# A nanobody against a Microvirga DUF6894 protein

The target is a DUF6894 domain-containing protein from Microvirga.

Target sequence: MRCFFHLVSNHDEIIDNAGIEVQDLESAKAQAQTAIEELRAEIGTEAHDWSGWRLEIVCPLGTLLHSVQLTQSIH

Starting nanobody, numbered sequentially along the chain: QVQLVEYGGGSVQAGGYLRLSCVASGSISSLAWTGWYRQAPGKERELVASIVGRDDINYADSVKGRFTISRDNAKNTVYLQMNSLKPEDTAVYYCAAFELVLIFTYYWGQGTQVTVSS

Predicted complex (target, then binder):
């Protein structure tokens, strides 16, 4: 199945225009979690406060399948 | 995919100003995060300024009120306006970006030298 991974806040959004093919929704959730871990690792205390942002998994029709909050502030 | 090239570095006297440009080749609209880092000789690289999305901006405490980051998506360009420059701002400045895709990709420019004389 094809999924898109968007970063969204209350007043802004970063759209994934490429998307990826995954086996199922559980695989998409696992990749989302890996992406969040990599984001935290790459931009740790040197980058940005991601509080208020979430990673949304969306189907090609625009349906929200899952949402994961970036729950930890990055200093 | 995306290539970043910095422009606008140079030598100025303390109290002066410079404007750095970071020109992206490829699609900048898919970038989750863009920012400027700097590295002085013998020091670790430090974040100077960053943008997430449209207007979620952070600055290092050492540059707040003096530096301004902005982005022009039509020109695929990120700017750093540096005012009230100090000798301690002397460093190589790097443009960086982070793409939100299946595999997160971190892009770096080649760097541009900024030298501030007392």
């Amino acid at each position: 199945m094809r999924c898109f991974f968007h970063l969204v806040s209350n007043h802004d959004e970063i759209i994934d225009n490429a998307g990826i093919e995954v086996q199922d929704l559980e695989s998409a959730k696992a990749q989302a979690q890996t992406a969040i871990e990599e984001l935290r690792a790459e931009i740790g205390t040197e980058a940005h406060d991601w509080s208020g942002w979430r990673l949304e998994i969306v189907c090609p029709l625009g349906t929200l399948l899952h949402s994961v909050q970036l729950t930890q502030s990055i200093h | 995919q995306v290539q970043l090239v910095e422009y606008g570095g140079g030598s100025v006297q303390a109290g002066g100003y410079l404007r750095l440009s970071c020109v992206a080749s490829g699609s900048i609209s898919s970038l989750a995060w863009t920012g400027w880092y700097r590295q002085a000789p013998g020091k670790e690289r430090e974040l100077v300024a960053s943008i997430v999305g449209r207007d979620d901006i952070n600055y290092a405490d050492s540059v707040k009120g003096r530096f301004t980051i902005s982005r022009d998506n039509a020109k695929n360009t990120v700017y750093l306006q540096m005012n009230s420059l100090k000798p301690e701002d002397t460093a190589v400045y790097y443009c960086a970006a982070f793409e939100l895709v299946l595999i997160f990709t971190y892009y770096w420019g080649q760097g541009t030298q900024v030298t501030v004389s007392s």

All structures and outcomes described here are computed predictions, not laboratory measurements.

## The binder's three CDR loops

The binder with W33N+D56H+N58M is predicted to underperform the starting design, which remains the current lead. The mutations remove a large aromatic ring from CDR1, and a negative charge and a polar amide from CDR2. Neither design can be placed reliably on the target, so no contact explains the loss.

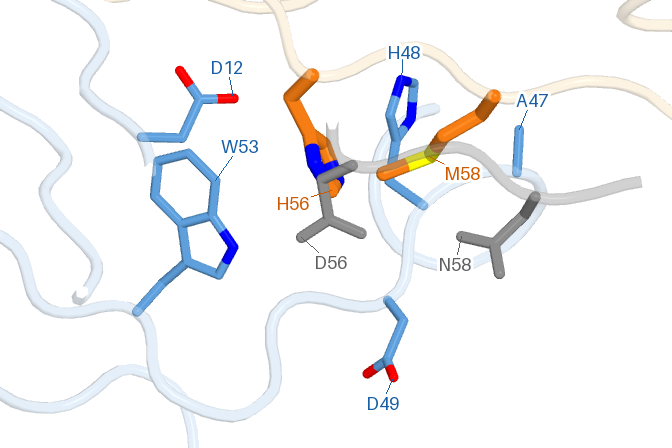
Binder mutations D56H+N58M with target Asp12, His48, Asp49 and Trp53, showing old side chains in gray, new ones in orange and target residues in blue. The close-ups each come from a single predicted structure, whose polar contacts are dashed; a bond that most other predictions lack is treated as absent in the text.

The model suggests that F98P+Y106S leaves affinity lower than before. CDR3 gives up two aromatic rings and acquires a proline that restricts its backbone. Lost nonpolar surface or an altered loop shape could be responsible, but the binding geometry is still uncertain.

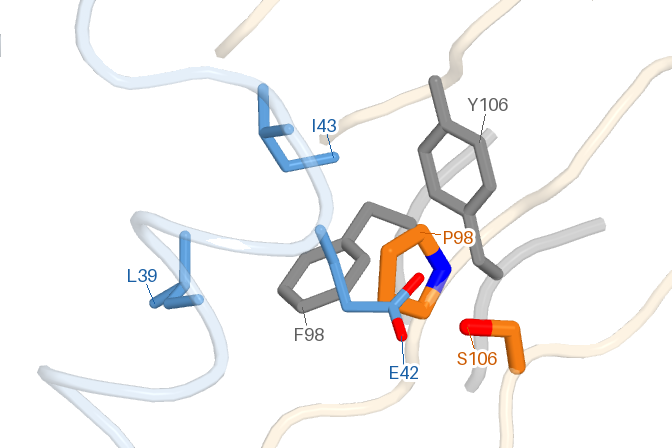
Binder mutations F98P+Y106S with target Leu39, Glu42 and Ile43.

The computed outcome of S30D+A32T+G53T is a loss of binding. CDR1 gains a negative charge, and branched threonines replace small residues in CDR1 and CDR2. Without a dependable complex, the cause stays open.

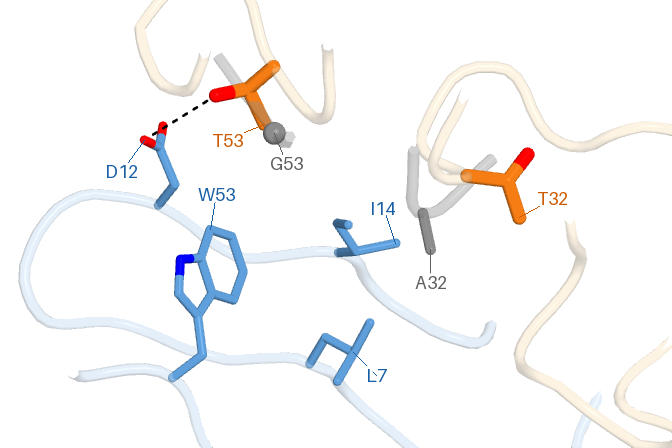
Binder mutations A32T+G53T with target Leu7, Asp12, Ile14 and Trp53.

The S29D+D55H candidate is expected to bind about as well as the current lead. Adding a carboxylate to CDR1 while removing one from CDR2 does not settle the binder's orientation, and neither mutation is kept.

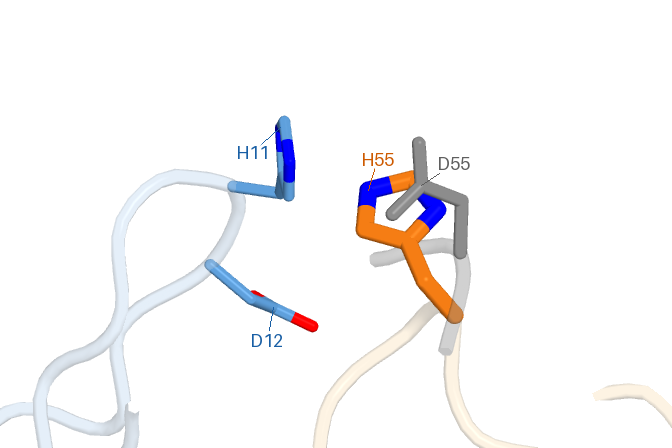
Binder mutation D55H with target His11 and Asp12.

Introducing L31N+A32G+F104Y leaves predicted affinity essentially unchanged. CDR1 becomes less hydrophobic and the ring at position 104 in CDR3 gains a hydroxyl. No clear binding mode emerges, and the starting design stays in place.

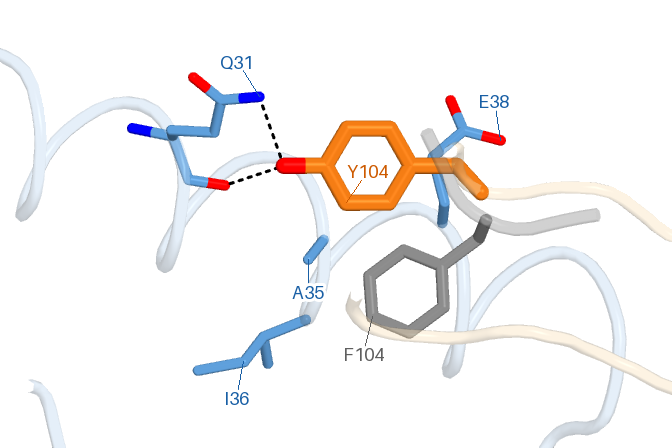
Binder mutation F104Y with target Gln31, Ala35, Ile36 and Glu38.

## Around the target's Ile20 and Asp12

The binder with S30G+L102F roughly matches the current lead in predicted binding. This candidate does take up a defined position, with Phe102 in CDR3 resting against Ile20 on a target strand and Gly30 in CDR1 making no lasting contact. A ring suits that nonpolar neighbor, but the candidate gains no overall advantage and is set aside.

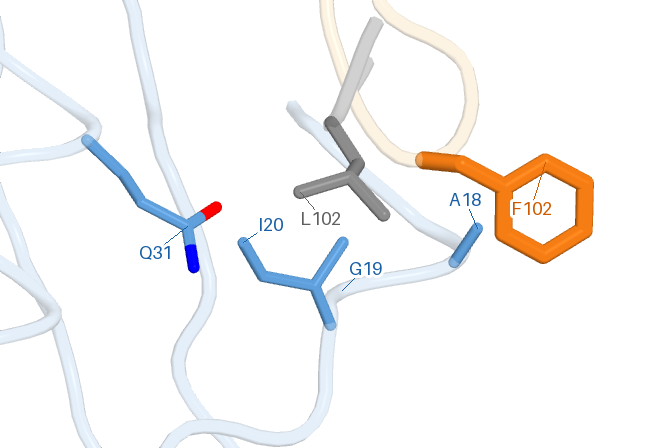
Binder mutation L102F with target Ala18, Gly19, Ile20 and Gln31.

The model suggests that S30R+V52A+F104I leaves affinity about where it was. CDR1 gains a positive charge, while hydrophobic side chains shrink in CDR2 and CDR3. The complex is too uncertain to interpret, and the mutations are not retained.

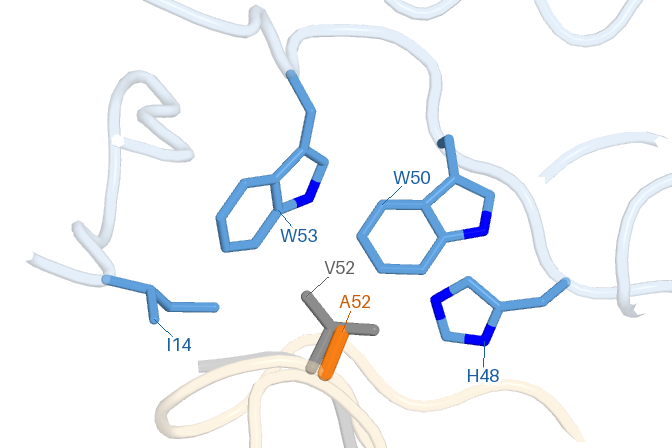
Binder mutation V52A with target Ile14, His48, Trp50 and Trp53.

The predicted outcome of R54T+I57L, both in CDR2, is no real change in binding. The binder's Thr54 hydrogen-bonds to target Asp12 through both backbone and side chain, while its Leu57 only grazes target His48. A hydroxyl is a natural partner for aspartate, but such bonds may do little more than replace bonds to water. The starting design remains the current lead.

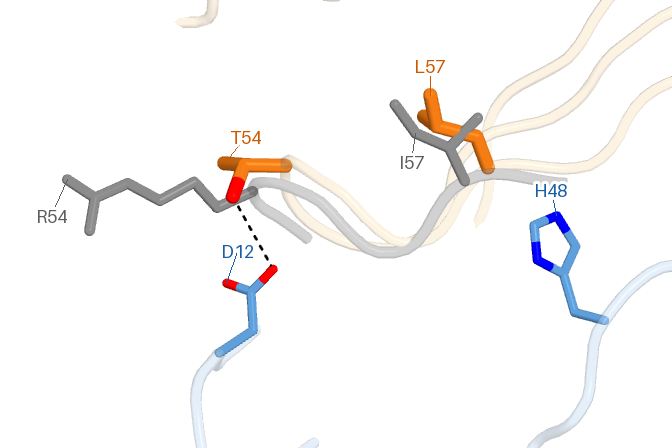
Binder mutations R54T+I57L with target Asp12 and His48.

## The target's His48 loop and the adjoining helix

The N58E+L102K+Y106F candidate is expected to bind more tightly than the current lead, and it takes over that role. The binder now has a defined position. Its Glu58 in CDR2 lies against target His48 and Asp49 and hydrogen-bonds to the Asp49 backbone, although this brings two negative charges close together. In CDR3, Phe106 packs against Glu42 and Ile43 on the target helix, while Lys102 finds no steady partner. Glutamate's reach and the less polar ring are both plausible contributors, but their effects cannot be separated.

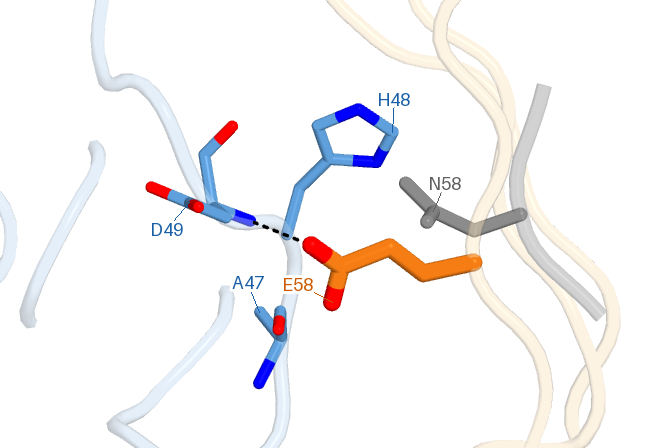
Binder mutation N58E with target Ala47, His48 and Asp49.

Introducing S30D+S50H into this lead decreases its predicted affinity. Beforehand, the binder's Ser30 just brushes target Ile14, and its Ser50 in CDR2 hydrogen-bonds to target His48. Afterward, the binder has no reliable placement. Histidine may be too bulky for the serine's site, or aspartate may be unwelcome beside a nonpolar residue. Both mutations are dropped.

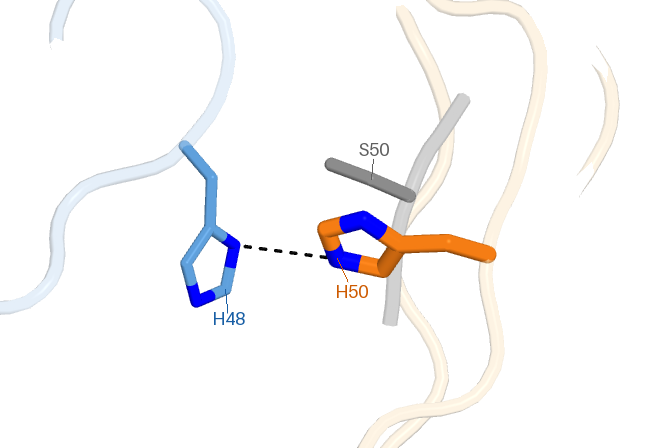
Binder mutation S50H with target His48.

The binder with D56W+E58S+F106T falls far short of the current lead in predicted binding, and its orientation becomes uncertain. In the lead, Asp56 in CDR2 hydrogen-bonds to target His48 and Trp53, an arrangement that bulky tryptophan is unlikely to reproduce. The binder's Ser58 has less reach toward target Asp49, and its Thr106 offers less surface to target Glu42 and Ile43. Any of these changes could contribute.

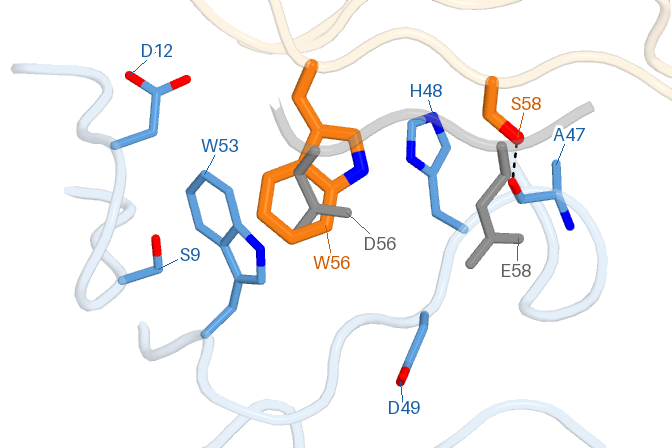
Binder mutations D56W+E58S with target Asp12, His48, Asp49 and Trp53.

## The nonpolar face of the target's helix and strands

The model suggests that T34V+F104I leaves affinity much higher than before, making this candidate the current lead. Where the binder's Phe104 touched only target Ala35, Ile104 meets both Ala35 and Leu39, so a branched aliphatic chain may fit this helix better. Val34 in CDR1, like the threonine before it, makes no steady target contact, though it could help by shaping the loop.

Elsewhere, binder Ala32 now meets target Ile14, and framework Tyr37 packs against target Ile43 and hydrogen-bonds to its backbone. The binder's Leu100 and Val101 lose touch with target Leu55 and Asp16, respectively. Neither mutation earns the credit alone, and F104I brought no gain earlier in different company.

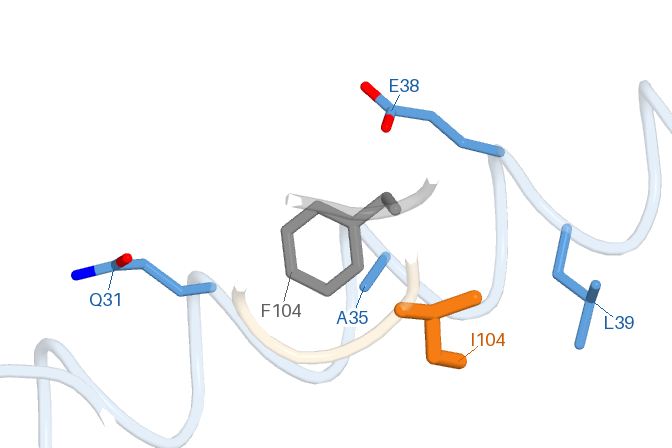
Binder mutation F104I with target Gln31, Ala35, Glu38 and Leu39.

The computed outcome of W33V+L100Y+I103L is a large loss of binding. The binder's Trp33 spans target Ile43 and Trp50, whereas the smaller valine reaches only Trp50. In CDR3, Leu100 lies against target His6, Leu7, Ile14 and Asp16, but tyrosine meets just Phe5 and Asp16. Binder Ile103 nestles among target Phe5, Ile20, Gln31, Ala32 and Ala35, and leucine here holds none of them. Framework Tyr37 also loses target Ile43. Poorer shape matching seems to outweigh a new salt bridge between binder Arg45 and target Glu42.

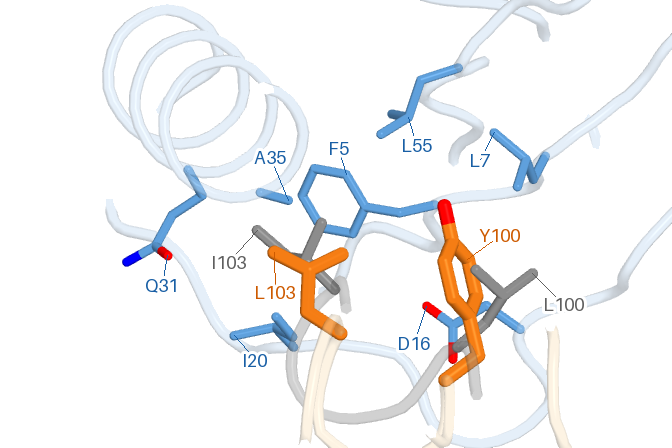
Binder mutations L100Y+I103L with target Phe5, Leu7, Asp16, Ile20, Gln31 and Ala35.

The W33Y+E58D+K102G candidate is expected to bind less tightly than the current lead. Locally, much survives: binder Tyr33 still spans target Ile43 and Trp50, and binder Asp58 keeps the bond to the target's Asp49 backbone, though it no longer packs against that residue. Binder Gly102 even adds a backbone hydrogen bond to target Asp16. However, neighboring Ile103 loses target Phe5, Ile20 and Gln31, perhaps because glycine loosens CDR3.

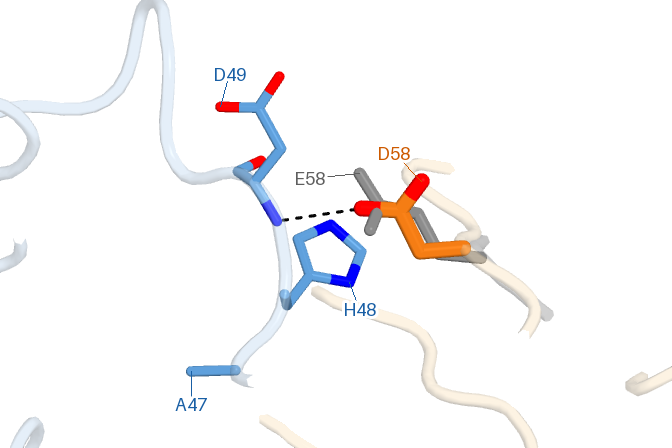
Binder mutation E58D with target Ala47, His48 and Asp49.

## Polar contacts in CDR2 and packing in CDR3

Introducing S30E+I51L+D56L sharply decreases predicted affinity. The binder's Glu30 only skims target Ile14, Ile15 and Asn17, and position 51 in CDR2 loses a faint contact with target His48. The clearest change is at binder position 56, where leucine rests against target Trp53 but loses aspartate's hydrogen bonds to both His48 and Trp53. This site appears to need a polar partner, although the mutation is not tested alone.

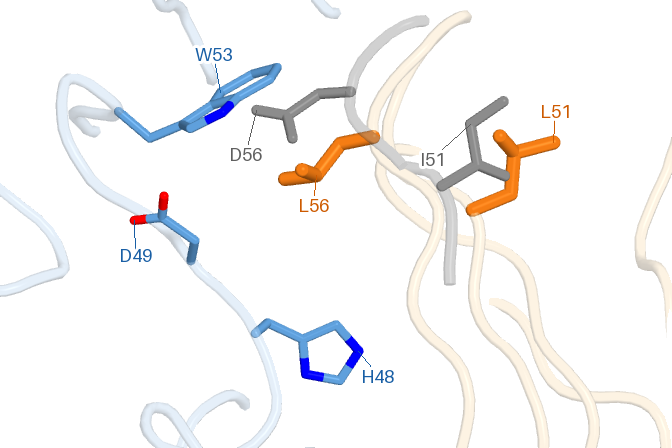
Binder mutations I51L+D56L with target His48, Asp49 and Trp53.

The binder with L31F+E58N+I103L is predicted to underperform the current lead. Position 31 in CDR1 has no steady target contact either way. Binder Asn58 hydrogen-bonds to target His48 and avoids the like charge of target Asp49, but forfeits the bond to that residue's backbone, and binder Asp56 loses a bond to His48. Leu103 in CDR3 retains target Phe5, Gln31 and Ala35 while losing Ile20 and Ala32. Any relief from charge repulsion apparently fails to cover these losses.

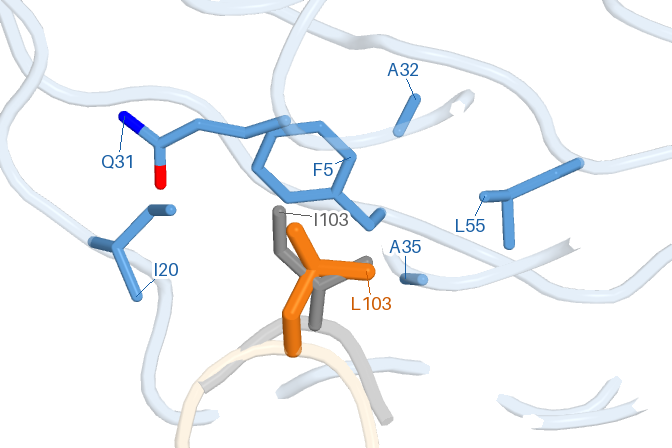
Binder mutation I103L with target Phe5, Ile20, Gln31, Ala32 and Ala35.

The model suggests that D56G+I104L leaves affinity far lower than before. Binder Gly56 keeps a backbone hydrogen bond to target His48 but has no side chain to engage His48 or Trp53. Binder Leu104 no longer holds target Ala35 and Leu39, despite being an isomer of isoleucine. The binder's Tyr37 and Glu58 also lose their bonds to the target backbone, suggesting that the disturbance spreads across the interface.

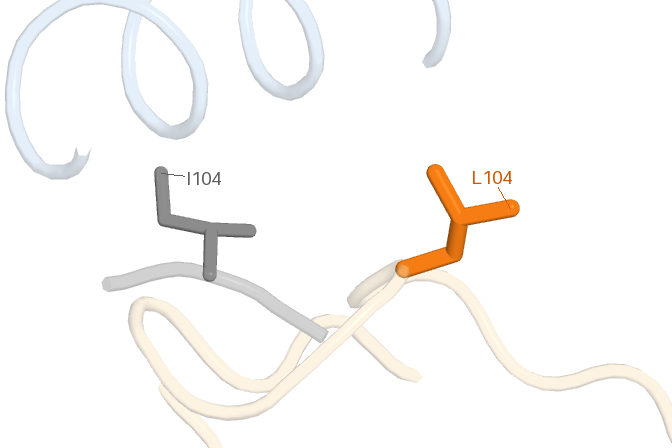
Binder mutation I104L, with the old binder overlaid on the new pose and no target residue near enough to draw.

The predicted outcome of S50T+L100I is a large loss of binding. Binder Thr50 preserves the hydrogen bond to target His48 and adds packing there. Binder Ile100 keeps target Leu7, Ile14 and Asp16 but loses His6, and framework Tyr37 stops packing against target Ile43. Both new side chains branch next to the backbone, which may strain the fit, but these modest contact changes do not explain the size of the loss.

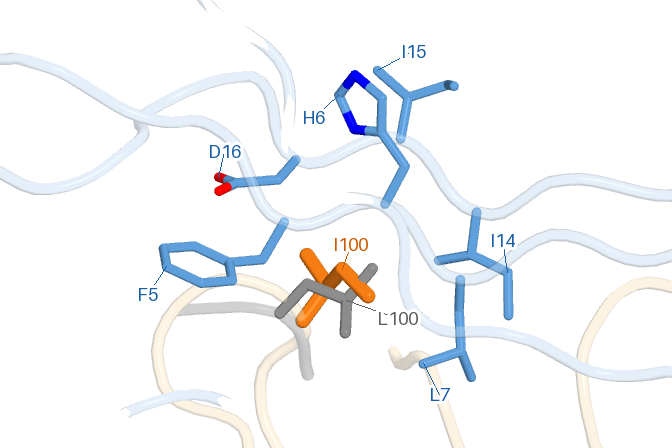
Binder mutation L100I with target His6, Leu7, Ile14 and Asp16.

The F98Y+I103T candidate is expected to bind far less tightly than the current lead. The binder's Phe98 sits among target Leu7, Leu39 and Trp50; tyrosine keeps only Leu39 and adds a hydrogen bond to the target's Ala35 backbone. Binder Thr103 loses all of isoleucine's steady contacts. The binder shifts, bringing its Leu100 to target Leu55 and its Ile104 to target Glu38, while its Ala32 and Tyr37 lose their partners. Hydroxyl groups seem poorly suited to one or both of these largely nonpolar sites.

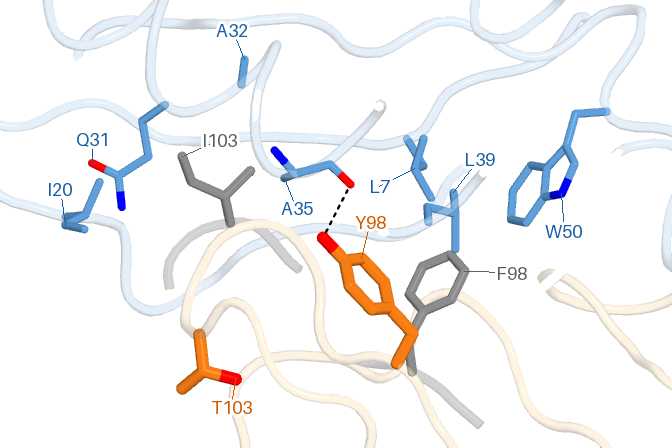
Binder mutations F98Y+I103T with target Leu7, Ile20, Ala35, Leu39 and Trp50.

## The whole interface

The best design carries N58E+L102K+Y106F together with T34V+F104I. It has a confidently modelled interface and is predicted to bind far better than the starting nanobody.

Final sequence: QVQLVEYGGGSVQAGGYLRLSCVASGSISSLAWVGWYRQAPGKERELVASIVGRDDIEYADSVKGRFTISRDNAKNTVYLQMNSLKPEDTAVYYCAAFELVKIITFYWGQGTQVTVSS

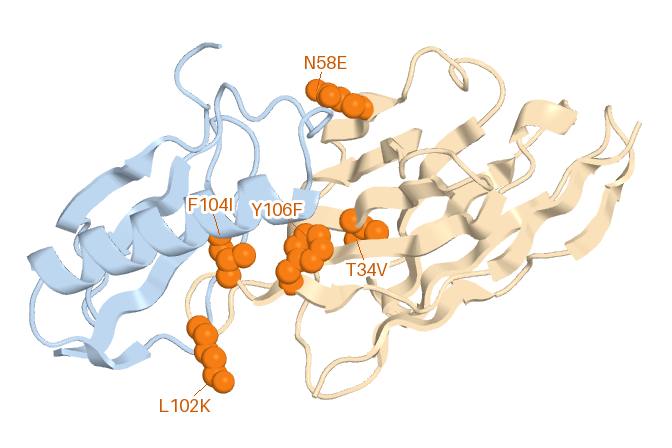
The final complex, with the target in pale blue, the binder in pale orange and side chains that differ from the start as orange spheres.

The predictions favor a closely fitted hydrophobic CDR3 against the target's helix and strands. They prefer Phe98 among target Leu7, Leu39 and Trp50, Leu100 by target Leu7 and Ile14, Ile103 among target Phe5, Ile20 and Ala35, and Ile104 and Phe106 along the helix. The binder's aromatic Trp33 and small nonpolar Ala32 and Val52 extend this surface, while framework Tyr37 and Trp108 hydrogen-bond to target Ile43 and Glu42, respectively.

At the target's loops, the predictions favor polar CDR2 side chains of suitable length: a small Ser50 for target His48, Asp56 to bridge target His48 and Trp53, and Glu58 to reach the target's Asp49 backbone. Binder Arg54 forms a salt bridge with target Asp12, though an early candidate lacking it fares no worse than the start.

The changes to avoid, on these predictions, are removing the carboxylate at binder position 56, enlarging Ser50, shortening Glu58, stripping rings from positions 33, 98 or 106, and adding hydroxyls at 98, 100 or 103. Even swaps between leucine and isoleucine at 100, 103 and 104 accompany weaker computed binding. Because every candidate combines mutations, the overall pattern is better supported than any single preference.